# Designing a minibinder against an AraC-type arabinose-binding/dimerisation domain

A tyrosine, the very last residue of the target chain, marked one edge of this site, which continued across strands and loops mixing charged and hydrophobic side chains. The target was an AraC-type arabinose-binding/dimerisation domain-containing protein, and the binder had 83 residues. All structures and effects described here were computed, and none was measured.

Target: MKFYKIDQSVDVVETPVEERGRLIRHLHLAKGKEIPEHKADALVTVVCLEGKVNFTALGETVQMLPGTFLTMEPNELHSLYGVEESHVLVIQQLIY

Starting binder: DYLVITFVPKDRSDLIIFMMIVLDRYRSYLARRRAGEASRRRRREVEAALEELEKAIAKFRDDPKLYSLAREFYENVRRRLEQ

Here is the predicted structure of the unmutated complex.
Amino acid sequence: MKFYKIDQSVDVVETPVEERGRLIRHLHLAKGKEIPEHKADALVTVVCLEGKVNFTALGETVQMLPGTFLTMEPNELHSLYGVEESHVLVIQQLIY
Amino acid sequence: DYLVITFVPKDRSDLIIFMMIVLDRYRSYLARRRAGEASRRRRREVEAALEELEKAIAKFRDDPKLYSLAREFYENVRRRLEQ
Repeated sequence: MKFYKIDQSVDVVETPVEERGRLIRHLHLAKGKEIPEHKADALVTVVCLEGKVNFTALGETVQMLPGTFLTMEPNELHSLYGVEESHVLVIQQLIY
Repeated sequence: DYLVITFVPKDRSDLIIFMMIVLDRYRSYLARRRAGEASRRRRREVEAALEELEKAIAKFRDDPKLYSLAREFYENVRRRLEQ
């Protein structure tokens, strides 16, 4: 068992876990920061830990609040917008 | 179209996110190749992303620390891709 705590002062991003096809990334979004449209070739889970994030995929936008999460199939285009200063956990699992 | 990223970095934060996305695409390419999947398309996606990254890095020459870090990242991924 390995125990982790996010660094809330991280500048932009940290990747506390990257092993055996599993990646766990923490994004620190300033208020008004956009992560522009892109895609990942993995199964993706996104968890809002703090703040408020507008998450856009497939022409739909959901507002993520603390305690909400979503999943995506590989290669779905998506973007994020920090409505407030936010902390987001991104979990990627390679599928091969 | 091999575009993985649809933006031009405006600042340090954008460039870091850009590099992160490039690295993630390379990891996926590598995993598919190791699994024996036909990987020419994924390799081309990484190559295209690296070309865009190199153009973006050139715009940050007046931030020597960031420029040096980004050049090193670019060269590392390109070298690994050619193996």

The binder's first helix lay across the site, with I16, I17 and M20 on a hydrophobic patch formed by target V12, V13, L27 and I35. Residues belong to the binder unless marked as the target's. Each trial began from the parent sequence, the best design so far.

## Trial 1

D24->N removed a salt bridge to target R25, R32->F removed one to target D41, and A35->R lengthened a residue grazing target Y96. Predicted affinity decreased, and the parent sequence stayed. N24 still hydrogen-bonded to target R25 and R35 reached target Y96, but these probably could not replace the charge pairs.

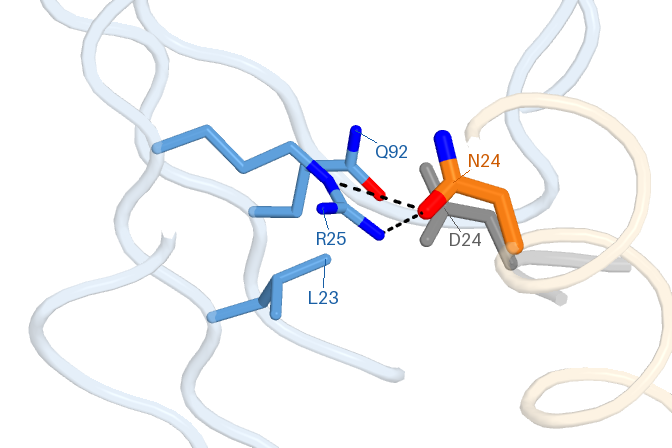
D24->N near target L23, R25 and Q92, with the old side chain gray, the new one orange and target residues blue. These views use one predicted model apiece and draw its polar contacts as dashes; some don't hold up in repeat predictions, and the text doesn't count them.

## Trial 2

I16->V, I21->Q and R32->N changed residues that met target V12, H38 and D41, respectively. The variant was expected to be a much weaker binder and was dropped. It could not be placed reliably, perhaps because hydrophobic surface and a salt bridge were removed together.

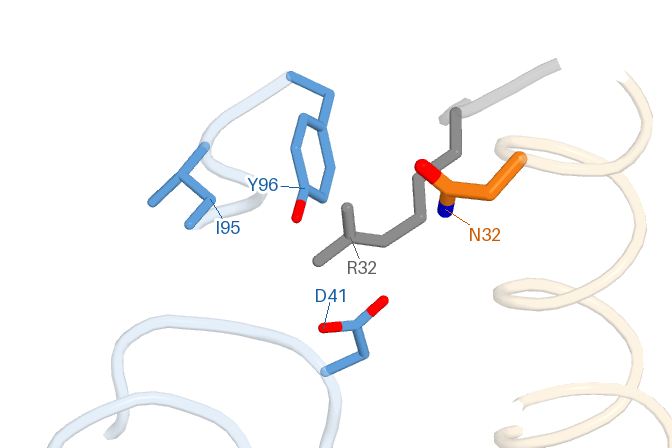
R32->N beside target D41, I95 and Y96.

## Trial 3

F7->N and A31->Q put amides where nonpolar side chains had rested on target P36 and Y96. The pair was predicted to be very harmful and was discarded. The binding position was again uncertain, though asparagine would be a poor substitute for a ring against proline.

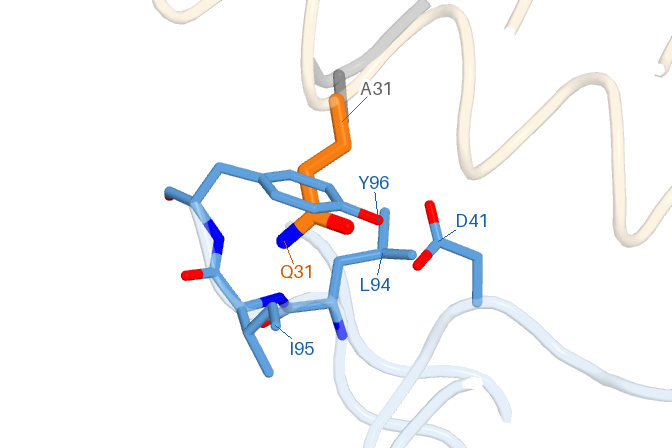
A31->Q, laid onto the earlier design's pose, near target D41, L94, I95 and Y96.

## Trial 4

I5->G removed a side chain brushing target E37, and D24->L replaced the partner of target R25 and Q92. Predicted affinity fell, so neither was kept. L24 lay against target A40 and Q92, but leucine cannot balance an arginine's charge, a likely cost.

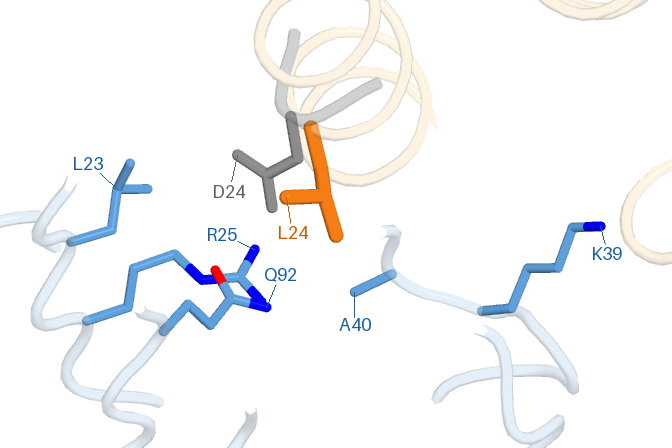
D24->L among target L23, R25, K39, A40 and Q92.

## Trial 5

R25->F, A31->M and R42->K altered contacts with target N75, Y96 and D41, respectively. The set was predicted to be harmless but no better, and the parent sequence stood. F25 settled on target K39, M31 found target L94, and K42 preserved the salt bridge. Gains and losses may have cancelled.

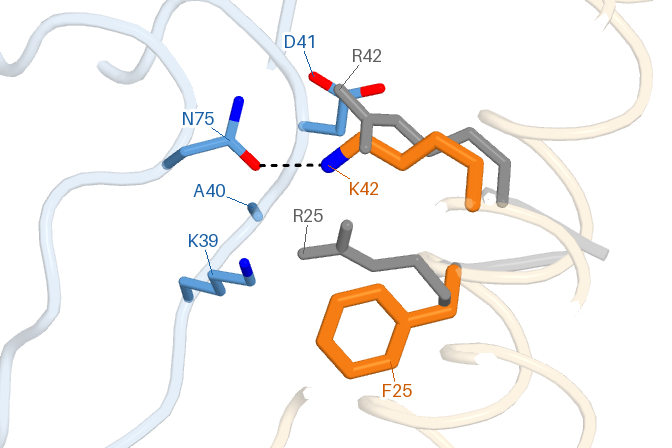
R42->K and R25->F near target K39, A40, D41 and N75.

## Trial 6

R25->Y replaced the arginine hydrogen-bonded to target N75, and A31->G trimmed the methyl touching target Y96. Predicted affinity increased, and this became the parent sequence. Y25 rested on target K39 and hydrogen-bonded to its backbone, while E45 paired with its charge. Tyrosine plausibly suited this spot by offering both a ring and a hydroxyl, although G31 may have contributed.

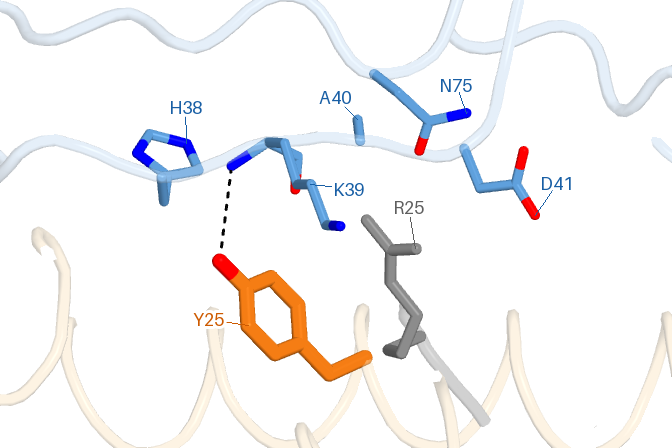
R25->Y beside target H38, K39, A40, D41 and N75.

## Trial 7

L3->H, T6->N and A35->R changed positions with no consistent target contact in the parent sequence. The result was expected to be a stronger binder, and all were carried forward. H3 leaned on target L77, R35 lay against target Y96, and N6 only skimmed target P36. Extending the interface at both ends probably helped.

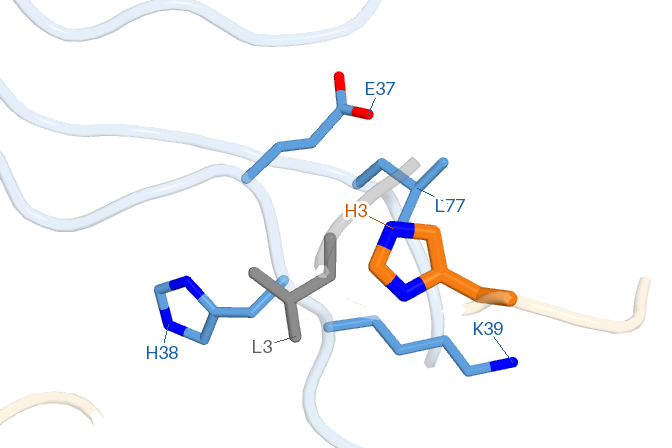
L3->H near target E37, H38, K39 and L77, with the old binder laid onto the new pose.

## Trial 8

H3->L reversed the edit at target L77, while F18->L changed a residue that did not engage the target. Together they were predicted to be harmful and were not kept. L3 lost target L77 and merely brushed target E37 and H38. This suggested a role for histidine, though L18 could have affected the binder's own fold.

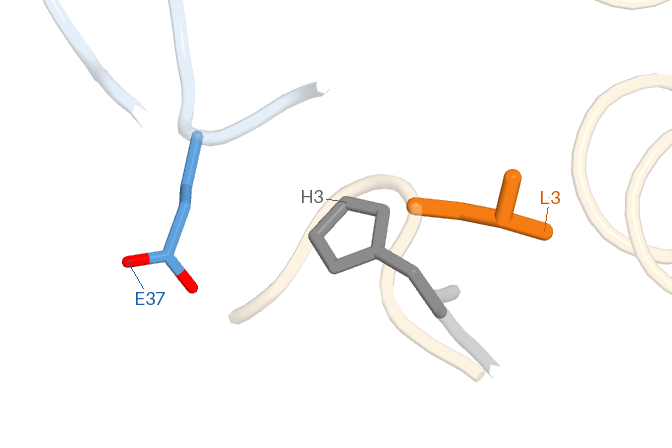
H3->L near target E37, with the old binder laid onto the new pose.

## Trial 9

D14->E lengthened an acid paired with target K33, and Y25->K replaced the ring on target H38 and K39. Predicted affinity dropped sharply, leaving the parent sequence unchanged. E14 kept the salt bridge, whereas K25 found no lasting partner. Losing the ring and adding a positive charge near target K39 seemed the likelier cause.

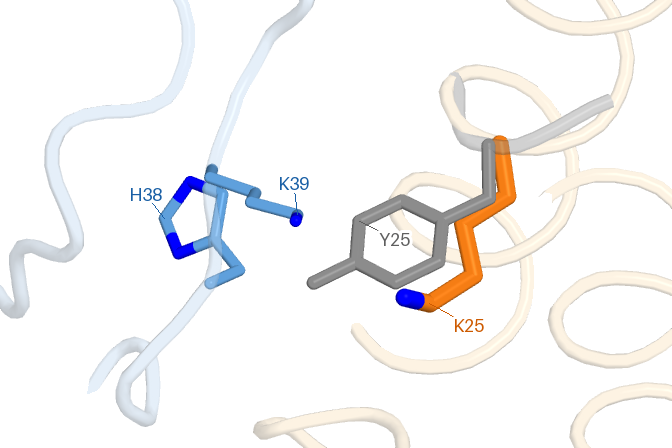
Y25->K beside target H38 and K39.

## Trial 10

I16->W enlarged a residue on target V12, and R27->H replaced the arginine paired with target E18. A much weaker binder was predicted, and the variant was dropped. W16 spread onto target V13, while H27 touched target L94 and hydrogen-bonded to target E18 without the salt bridge. The bulky indole may also have shifted the helix, since M20 left target L27.

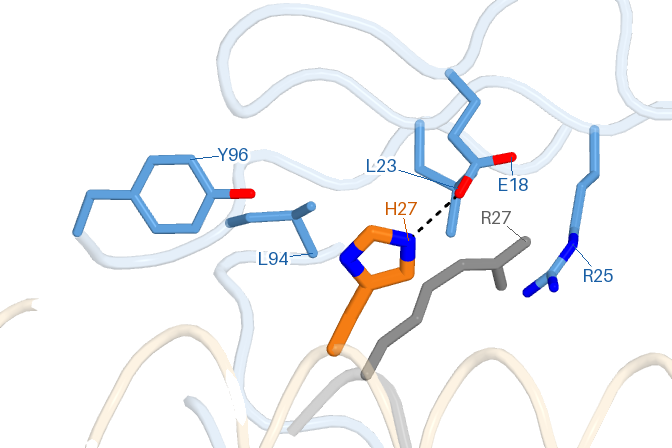
R27->H among target E18, L23, R25, L94 and Y96.

## Trial 11

D1->G changed a residue whose backbone bonded to target K39, and S13->A removed a hydroxyl bonded to target K33. These edits were predicted to be helpful and entered the parent sequence. Neither new residue made much contact, but H3 gained packing and a backbone hydrogen bond at target E37, and R27 reached target Y96. The benefit may have been indirect, as alanine favors helices and glycine frees the chain end.

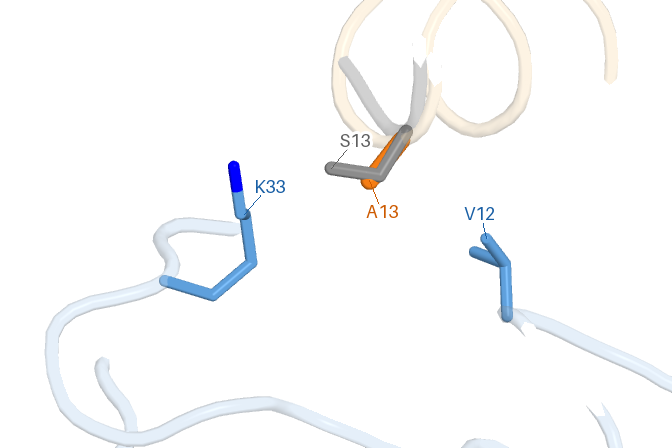
S13->A beside target V12 and K33.

## Trial 12

D14->A removed an acid paired with target K33, and R42->F replaced an arginine bonded to target D41 and N75. Predicted affinity decreased steeply, and both were rejected. A14 lost touch with the target, while F42 simply lay against target D41. Giving up both salt bridges was the probable reason.

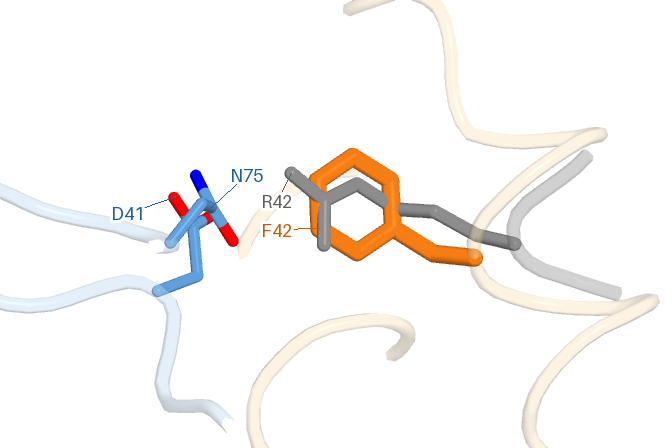
R42->F near target D41 and N75.

## Trial 13

F7->L replaced the ring on target P36, and D24->N neutralized the partner of target R25. This variant was expected to bind far more weakly and was set aside. L7 still touched the proline and N24 hydrogen-bonded to the arginine, so the partners survived, but presumably in weaker interactions.

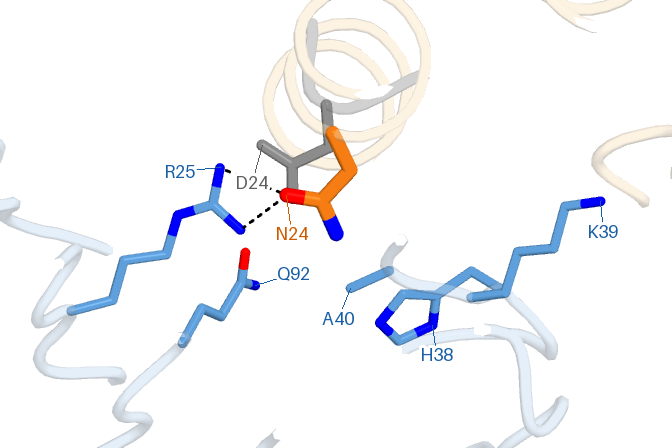
D24->N near target R25, H38, K39, A40 and Q92.

## Trial 14

F7->L, at target P36, was now combined with R41->D, which reversed a positive charge near target K39. The combination was predicted to be harmful, and the parent sequence remained. D41 of the binder found no partner. L7 stayed on the proline, but H3 left target E37, hinting that the ring helped position the binder's N-terminal loop.

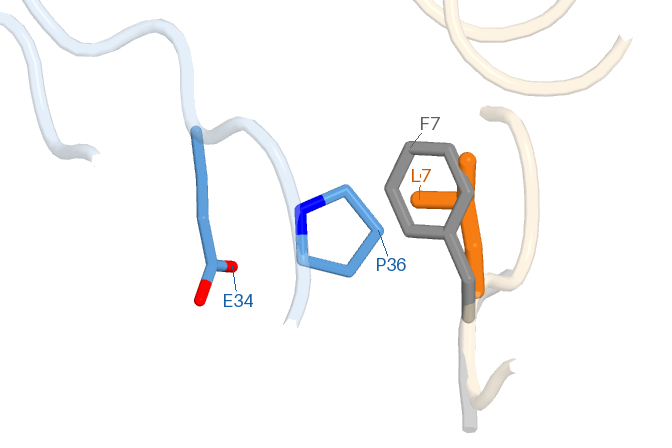
F7->L beside target E34 and P36.

## Trial 15

D11->Q and R27->K altered salt-bridge partners of target K33 and E18, and S28->M replaced a serine hydrogen-bonded to target D41. Predicted affinity fell a long way, and none was kept. Q11 made only a hydrogen bond, K27 held its salt bridge but lost target Y96, and M28 lay on target A40 and D41 without bonding. These losses may have added up.

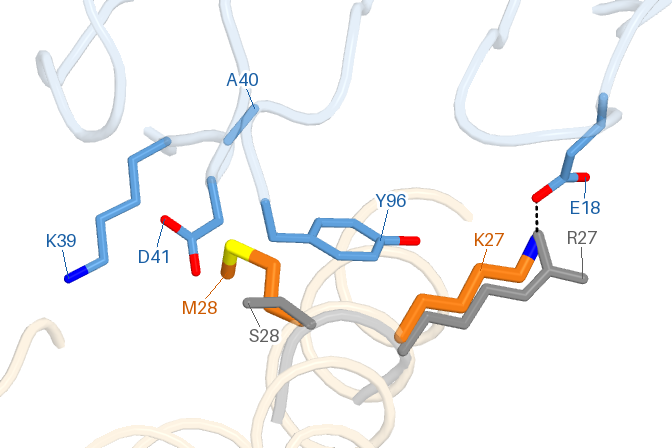
S28->M and R27->K near target E18, K39, A40, D41 and Y96.

## Trial 16

Y25->L replaced the ring on target H38 and K39, while S28->F and R42->K changed residues bonded to target D41. The expected result was a weaker binder, so the parent sequence stayed. F28 packed broadly, reaching target A42, Q92 and L94, but L25 hardly met target K39 and K42 lacked the salt bridge. The added surface apparently did not compensate.

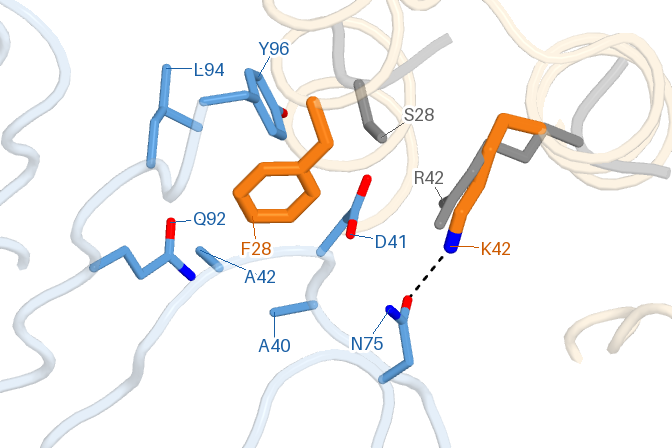
S28->F and R42->K among target A40, D41, A42, N75, Q92, L94 and Y96.

## Trial 17

M20->A shortened the side chain spanning target V13, R25 and L27, and S28->H enlarged the serine at target D41 and Y96. Predicted affinity decreased, and the edits were dropped. H28 hydrogen-bonded to target Q92 and the backbone of target D41, but A20 only grazed target R25, probably leaving a hydrophobic gap.

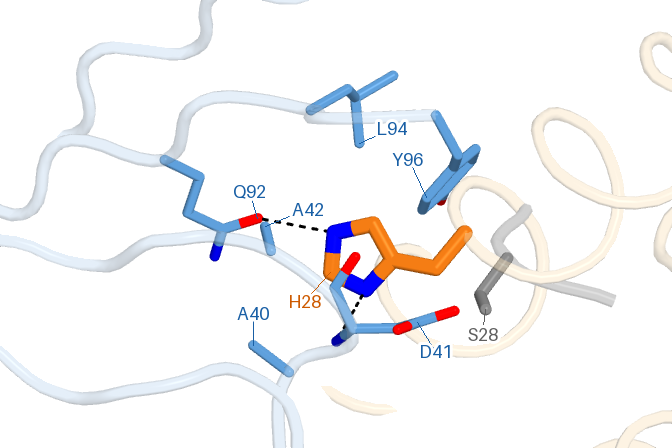
S28->H among target A40, D41, A42, Q92, L94 and Y96.

## Trial 18

F7->L removed the ring at target P36, and R32->F removed a charge paired with target D41. The pair was predicted to be harmful and was not adopted. F32 rested on target D41, and R35 took over the salt bridge. As in every F7->L variant, H3 lost packing on target E37, although unrelated edits had done that too.

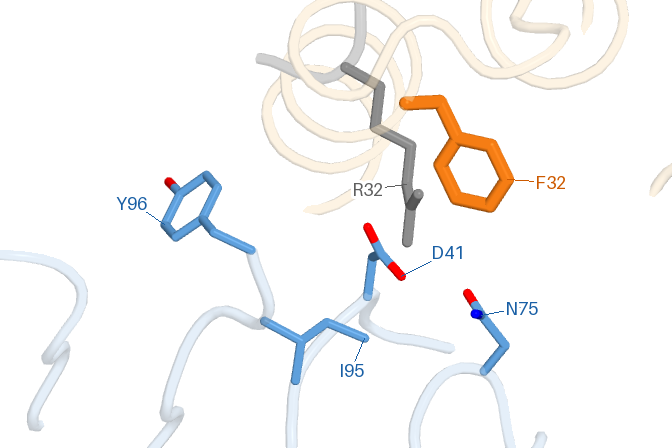
R32->F near target D41, N75, I95 and Y96.

## What the target wants

The best design came from trial 11 and carried D1->G, L3->H, T6->N, S13->A, R25->Y, A31->G and A35->R. Its interface was modelled with confidence, and it was expected to be a much stronger binder than the start.

Final binder: GYHVINFVPKDRADLIIFMMIVLDYYRSYLGRRRRGEASRRRRREVEAALEELEKAIAKFRDDPKLYSLAREFYENVRRRLEQ

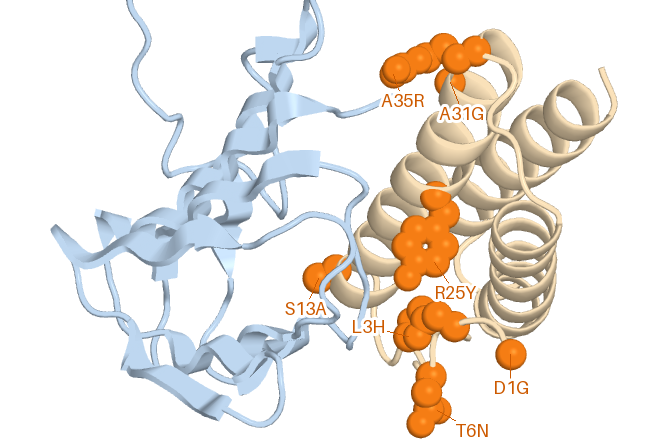
The final complex, with the target pale blue, the binder pale orange and side chains that differ from the start as orange spheres.

Because edits always came in groups, individual preferences remain inferences. The predictions favor aliphatic side chains at 16, 17, 20 and 21, covering target V12, V13, L27, I35 and P36. They favor rings along the adjoining target loop: F7 on target P36, Y25 on target H38 and K39, and H3 on target E37 and L77.

Around this core, they favor complementary charges: D11 and D14 for target K33, D24 for target R25, E45 for target K39, R27 for target E18, and R32 and R42 for target D41. A small hydrogen-bonding residue suits position 28, with R35 lying against target Y96.

The predictions argue against neutralizing those salt bridges, replacing the rings at 7 or 25 with nonaromatic side chains, or shortening M20. Extra bulk at 16 or 28 added contacts, but never appeared in a design with higher predicted affinity.